A binder for this site on MjaVIP, a putative type II restriction enzyme from Methanocaldococcus jannaschii, faces a mixed surface. Aliphatic and aromatic side chains lie among glutamates, lysines and arginine, and the problem is to cover the oily groups without leaving the charged ones cut off from water and unpaired. All structures and binding effects described here are computed predictions, not bench measurements.

Target sequence: MLHFGGFIMEINHISKILEKEREEYIRNKVEEYLKQGFSKDDAVNKANQSWRTYIGHRIQDVIYNLLKKFLKDSGLKVTTDKALNNRNLPEELDKVKRLIAINYGEYLFLPDADVIVYKVENNDIKIIAIISVKNSFRERRFETTYWKLKLKESPVTSHIKVFLATPDKDNEISYKCPNGKPKKMRIILEYELDGIYFLKEDFEETEKAKHFGKIVEDIIEISKKL

Starting minibinder, 87 residues: SEEEIREKVEELAKRAEEAKDPETVEKIVRRLAEIAEESKDPELVRKIVRELLEIAEKSRNPEMVLEILLILFLLLWESWYKREREE

Co-folded model of the target and the binder:
Amino acid sequence: MLHFGGFIMEINHISKILEKEREEYIRNKVEEYLKQGFSKDDAVNKANQSWRTYIGHRIQDVIYNLLKKFLKDSGLKVTTDKALNNRNLPEELDKVKRLIAINYGEYLFLPDADVIVYKVENNDIKIIAIISVKNSFRERRFETTYWKLKLKESPVTSHIKVFLATPDKDNEISYKCPNGKPKKMRIILEYELDGIYFLKEDFEETEKAKHFGKIVEDIIEISKKL
Amino acid sequence: SEEEIREKVEELAKRAEEAKDPETVEKIVRRLAEIAEESKDPELVRKIVRELLEIAEKSRNPEMVLEILLILFLLLWESWYKREREE
């Protein structure tokens, strides 16, 4: 019923409504921080940081629930880095946690993966992909590429696909520069990552840079090769 | 029946427009989402999407707006994904 293009148009409409409400959120938070004694400049900066955190968690929830729902019939399971940080993990999730942990000498750390897709075959767990969700690239611009590079360093994790999902509201990676060259950040992200999935209609589409609607199909196809 | 479900959707949308209580609006939003999720009628799903968008546009509560947008995103995505798989 909805064509793929029609679906993208509805997402773009939703994004415009969300931007309108962002302005109200910021205004209210600035008032709150001013009452706490912060200067105008500090209150604005804190309010913007608060919004980015808030919206980042909400978009992550959508992506988590979507993947969980649509991947279930393909025998794929989905978890989050938040779930893996719980102290009393079921054995299955404890195995997932150990399989994605990065070794820093005396210490083991989880990558900052928002959503993790895995499968279970004969009591063996195989991590398929991690998806990082970024609303903007003002902070931690290359965190996702860092985790891809760290995962590539070990033969036990080098197969894990690392995807970026983003609305790219500020158009930091969507379009080419006026001189026709892709932006530096887009070049690096597209080169290092296994895919970039845009939560908006208009951007420079490539083999690795796609509409978000393709992510489920791509994950399923990857899982069949493992 | 399909006609009864359409009449229920219209009743819920009217009640959401008239309600002043955020808790009441949230319950209505959840009920509309449930109807849309269970529906096999694409026109009904589109109608519910439009009603939820209208509720979101009128709301001054950022958390309510974001909740509605998350519901809308999931509903639109599910509808598109089911069509692609049936082909």

Each candidate is built on the template, meaning the best design so far. The starting design has no reliably modelled position on the target.

## Candidate 1: L72I

With L72I, in binder helix 4, the design is predicted to bind just as poorly as the template. The change only moves a branch within an aliphatic side chain, and neither version yields a trustworthy complex. It is not kept.

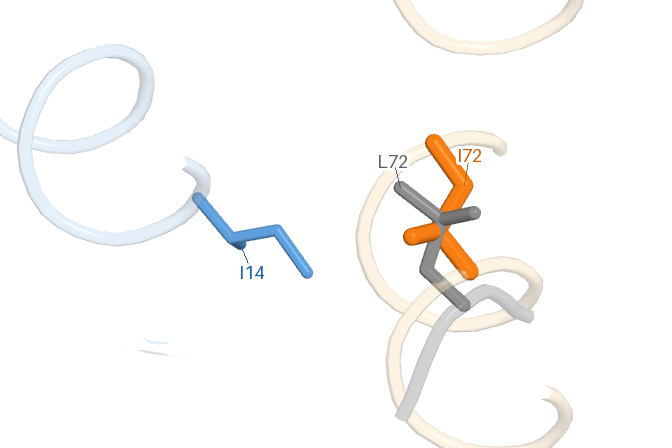
L72I near target I14, with the old side chain in gray, the new one in orange and the target residue in blue. Here and below, any dashes link polar atoms that lie close in one sampled model; the text goes by what most predictions agree on, which may be fewer bonds.

## Candidate 2: S59A/W77F

The S59A/W77F mutant is expected to bind as poorly as the template. Removing a loop hydroxyl and shrinking an aromatic side chain in helix 4 leaves the binding mode unresolved, so the starting design stays.

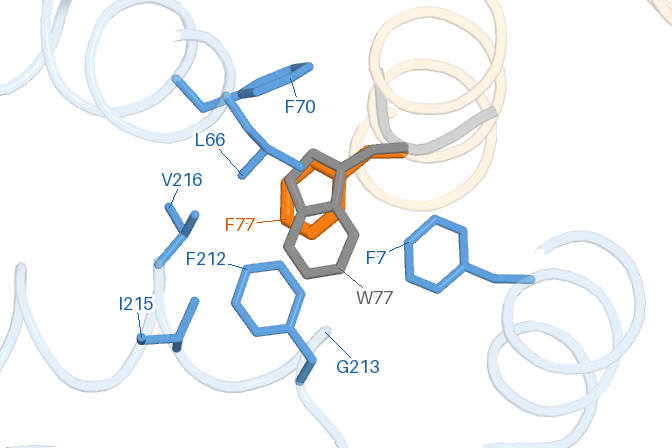
W77F with target F7, L66, F70, F212, G213, I215 and V216.

## Candidate 3: L74M/W77F/Y81R

Predicted affinity for the L74M/W77F/Y81R variant rises sharply, and it becomes the template. All three changes lie along one face of helix 4, which now has a defined place on the target. Binder M74 rests against target L66 and K69, while F77 nestles among target L66, F70, F212, G213 and V216. Binder R81 lies along target V216 and forms a salt bridge with E217.

A phenyl ring suits that nonpolar patch, and arginine offers both a hydrocarbon stem and a complementary charge. No single change can take the credit, although candidate 2 suggests that W77F is not enough by itself.

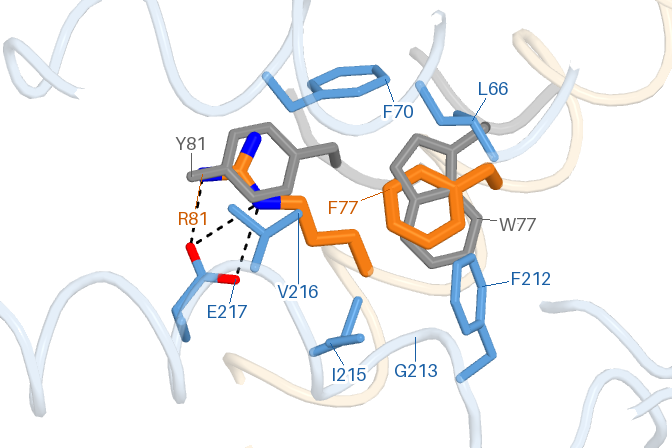
W77F and Y81R with target L66, F70, F212, G213, I215, V216 and E217.

## Candidate 4: S59A

With S59A, predicted binding is about the same as the template's. Neither serine nor alanine holds a contact with the target from this loop, and shifts around binder R46, F73 and W80 bring no net benefit. The template is unchanged.

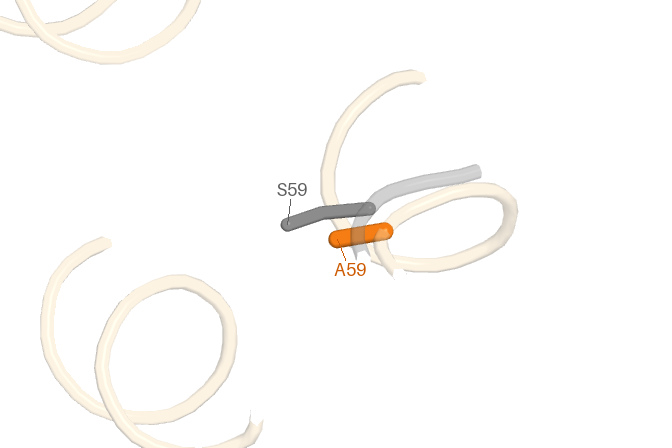
S59A, with no target residue close enough to draw.

## Candidate 5: R50N

The R50N mutant is expected to bind less avidly than the template and is dropped. In helix 3, R50 forms a salt bridge with target E10, which the shorter, neutral asparagine only grazes. Binder V49, V65 and L69 also lose contact with target E10, E21 and I14, respectively. This template may rely on the charge pair to steady the surrounding packing.

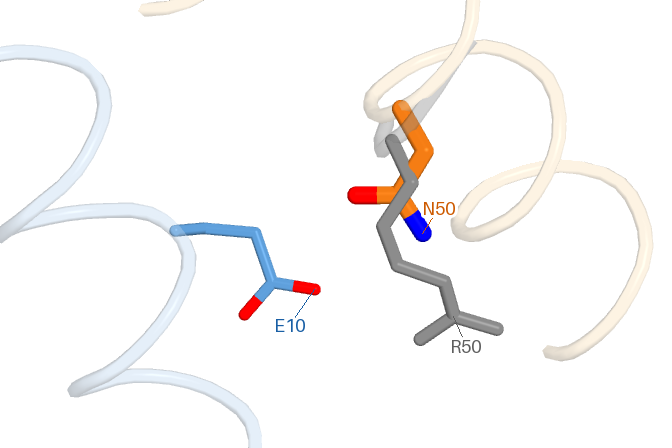
R50N beside target E10.

## Candidate 6: V49I/L66F

Predicted affinity for the V49I/L66F variant goes up by a wide margin, and both changes are carried forward. In helix 3, I49 keeps valine's contact with target E10 and also reaches target F7. In helix 4, F66 retains leucine's contacts with target Y54 and R58 and adds L18 and I55.

Both larger side chains plausibly cover more nonpolar surface, but their shares cannot be separated. Elsewhere, binder E63 gains a salt bridge with target R58 and binder R83 a hydrogen bond to target H211, while binder W80 loses its hold on target L199, F212 and G213.

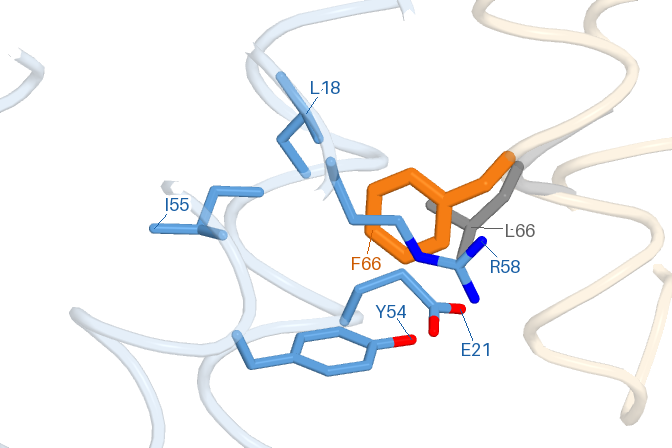
L66F with target L18, E21, Y54, I55 and R58.

## Candidate 7: F73W/S79A

With F73W/S79A, both in helix 4, the binder is predicted to hold the target much as the template does. Binder F73 touches target V62, and tryptophan extends this to I14 and L199. However, binder L72 loses target I14, and binder R81 and R85 pack less against target E217, which may cancel the gain. Position 79 meets target F7 with or without its hydroxyl. Neither change is kept.

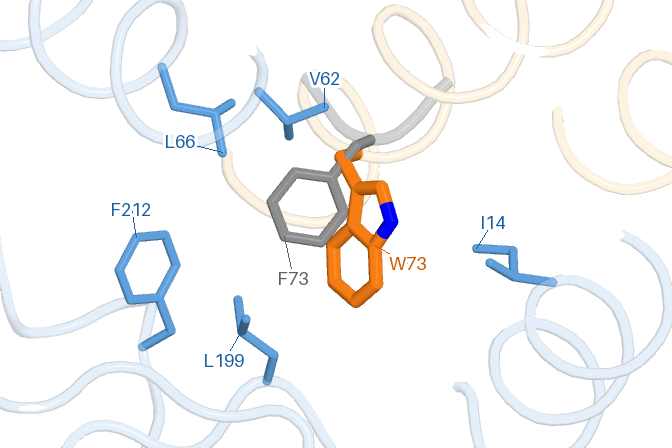
F73W with target I14, V62, L66, L199 and F212.

## Candidate 8: I71L

The I71L mutant is expected to bind about as well as the template, which stays. Although it sits in helix 4, position 71 makes no lasting target contact as either isomer, consistent with the neutral result.

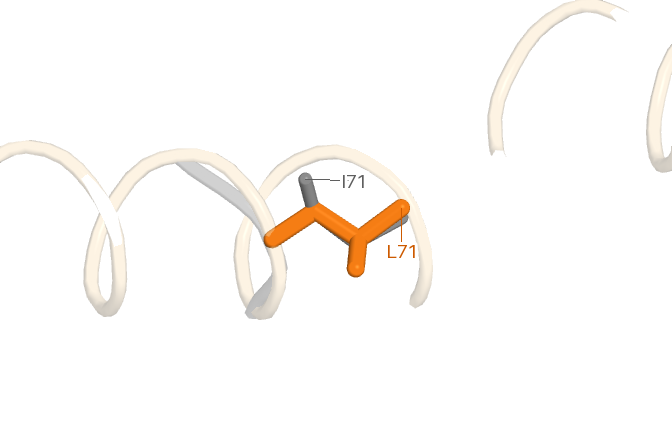
I71L, with no target residue within drawing range.

## Candidate 9: F73W

Predicted affinity for the F73W variant stays about level, and the change is not adopted. Tryptophan keeps target V62 and gains I14, while binder L72 again loses I14. The larger ring seems to take over a contact that its neighbor was supplying.

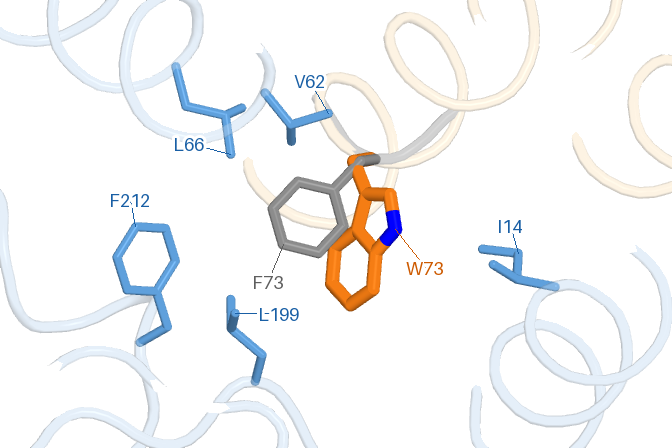
F73W among target I14, V62, L66, L199 and F212.

## Candidate 10: R50N/P62D

With R50N/P62D, modelled binding roughly matches the template's, and neither change is retained. Binder N50 replaces the salt bridge to target E10 with a hydrogen bond and close packing. Early in helix 4, P62 only brushes target E21 and Y54, whereas D62 brings a negative charge near target E21 and E24.

That pairing should be repulsive, so the contacts do not readily explain the lack of a penalty. Compared with candidate 5, the new hydrogen bond or the improved template may make R50 easier to spare.

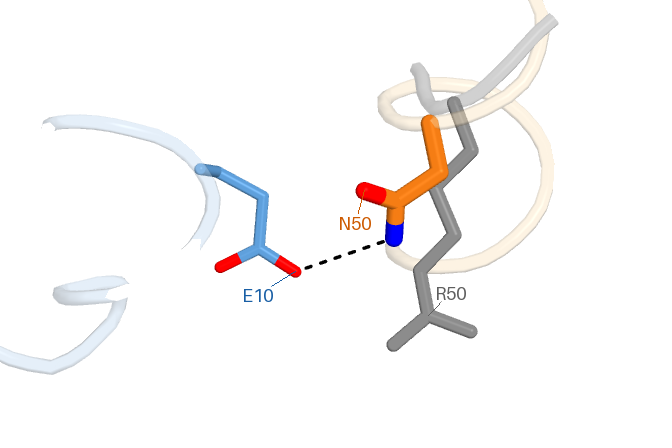
R50N next to target E10.

## Candidate 11: E54K/S59A/N61D

The E54K/S59A/N61D mutant is expected to bind slightly more avidly and becomes the template. In helix 3, E54 has no stable target contact, and K54 merely skims target H13. Loop positions 59 and 61 hold no target contact before or after.

Farther away, binder W80 regains target L199, F212 and G213, while binder R83 loses its hydrogen bond to target H211. The small benefit may be indirect, since the changed residues' own contacts do not explain it.

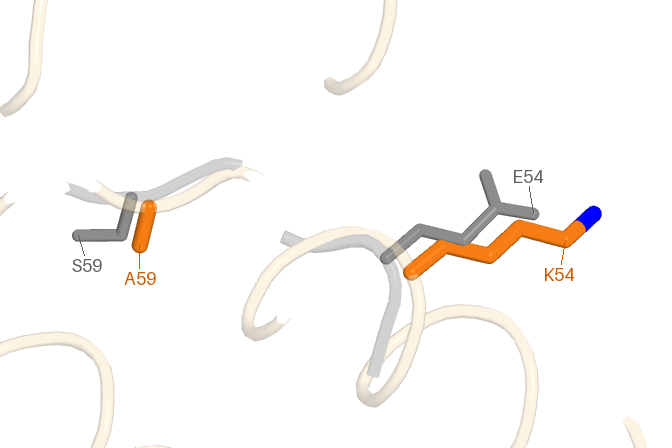
E54K and S59A, with no target residue near enough to show.

## Candidate 12: E57W

Predicted affinity for the E57W variant goes down, so the template keeps E57. This helix 3 glutamate hydrogen-bonds to target H13. Tryptophan gives up that bond and lies against target K16, I17 and K20, preserving a backbone hydrogen bond to K20. Binder W80 also loses target L199, H211 and F212. The added bulk apparently fails to repay the lost polar bond and the disturbed packing elsewhere.

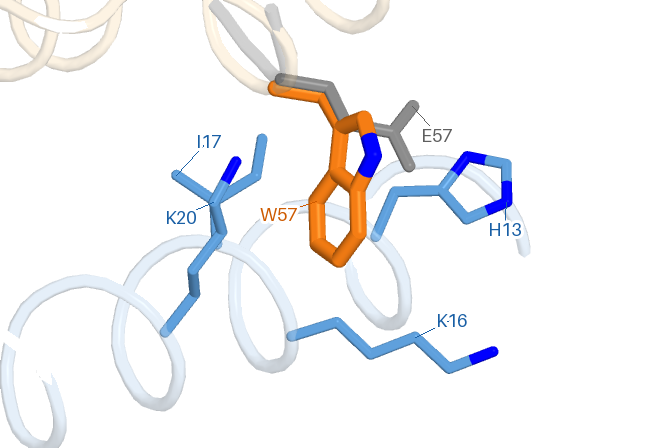
E57W with target H13, K16, I17 and K20.

## Candidate 13: I71L/F73W

With I71L/F73W, predicted binding is essentially that of the template, which stands. Position 71 still has no steady partner, and W73 adds target I14 to the existing V62 contact. Binder W80 loses target F212 and G213, possibly offsetting that addition.

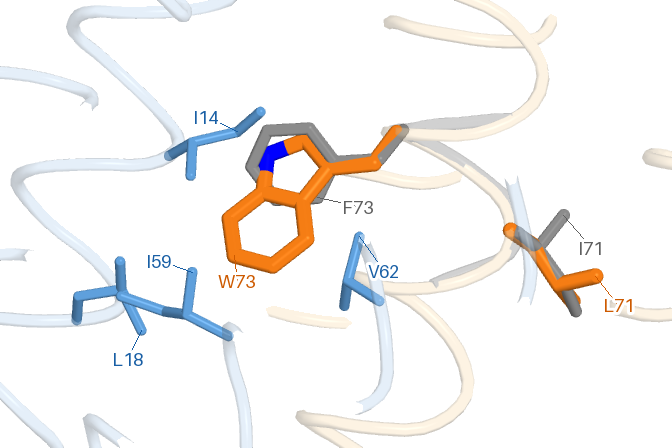
F73W and I71L with target I14, L18, I59 and V62.

## Candidate 14: F73W

The F73W mutant, now made on the current template, is expected to bind about as that template does. Tryptophan reaches target I14 and L199 as well as V62, but binder W80 loses packing against target H211 and binder E84 loses its hydrogen bond there. The larger ring again appears to redistribute contacts, and F73 stays.

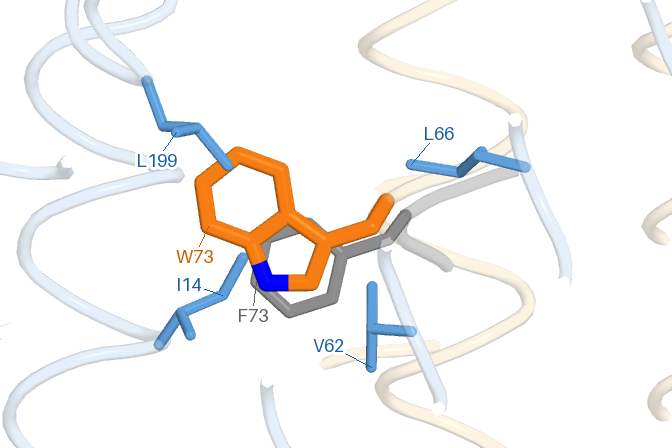
F73W with target I14, V62, L66 and L199.

## The resulting design

The best design is candidate 11, which carries V49I/E54K/S59A/N61D/L66F/L74M/W77F/Y81R. It has a confidently modelled interface and is predicted to bind far better than the start.

Final sequence: SEEEIREKVEELAKRAEEAKDPETVEKIVRRLAEIAEESKDPELVRKIIRELLKIAEKARDPEMVFEILLILFMLLFESWRKREREE

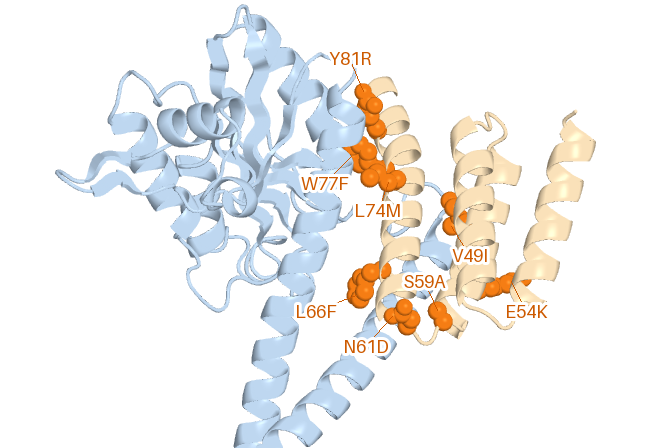
The whole final complex, with the target in pale blue, the binder in pale orange and side chains that differ from the start as orange spheres.

The predictions favor a nonpolar face on binder helix 4. F66 sits against target L18, Y54 and I55, M74 against target N65 and L66, F77 among target L66, F70, F212 and V216, and W80 against target L199 and F212. Helix 3 extends this face with aliphatic I49 and L53, near target F7 and I14, respectively.

Around that core, they favor complementary polar groups: binder R46 and R50 for target E10, R81 and R85 for target E217, E63 for target R58, E84 for target K214, and E57 for target H13. They argue against tryptophan at binder position 57 and, depending on the template, asparagine at 50. Enlarging binder F73 to tryptophan or exchanging I71 for leucine offers no predicted gain.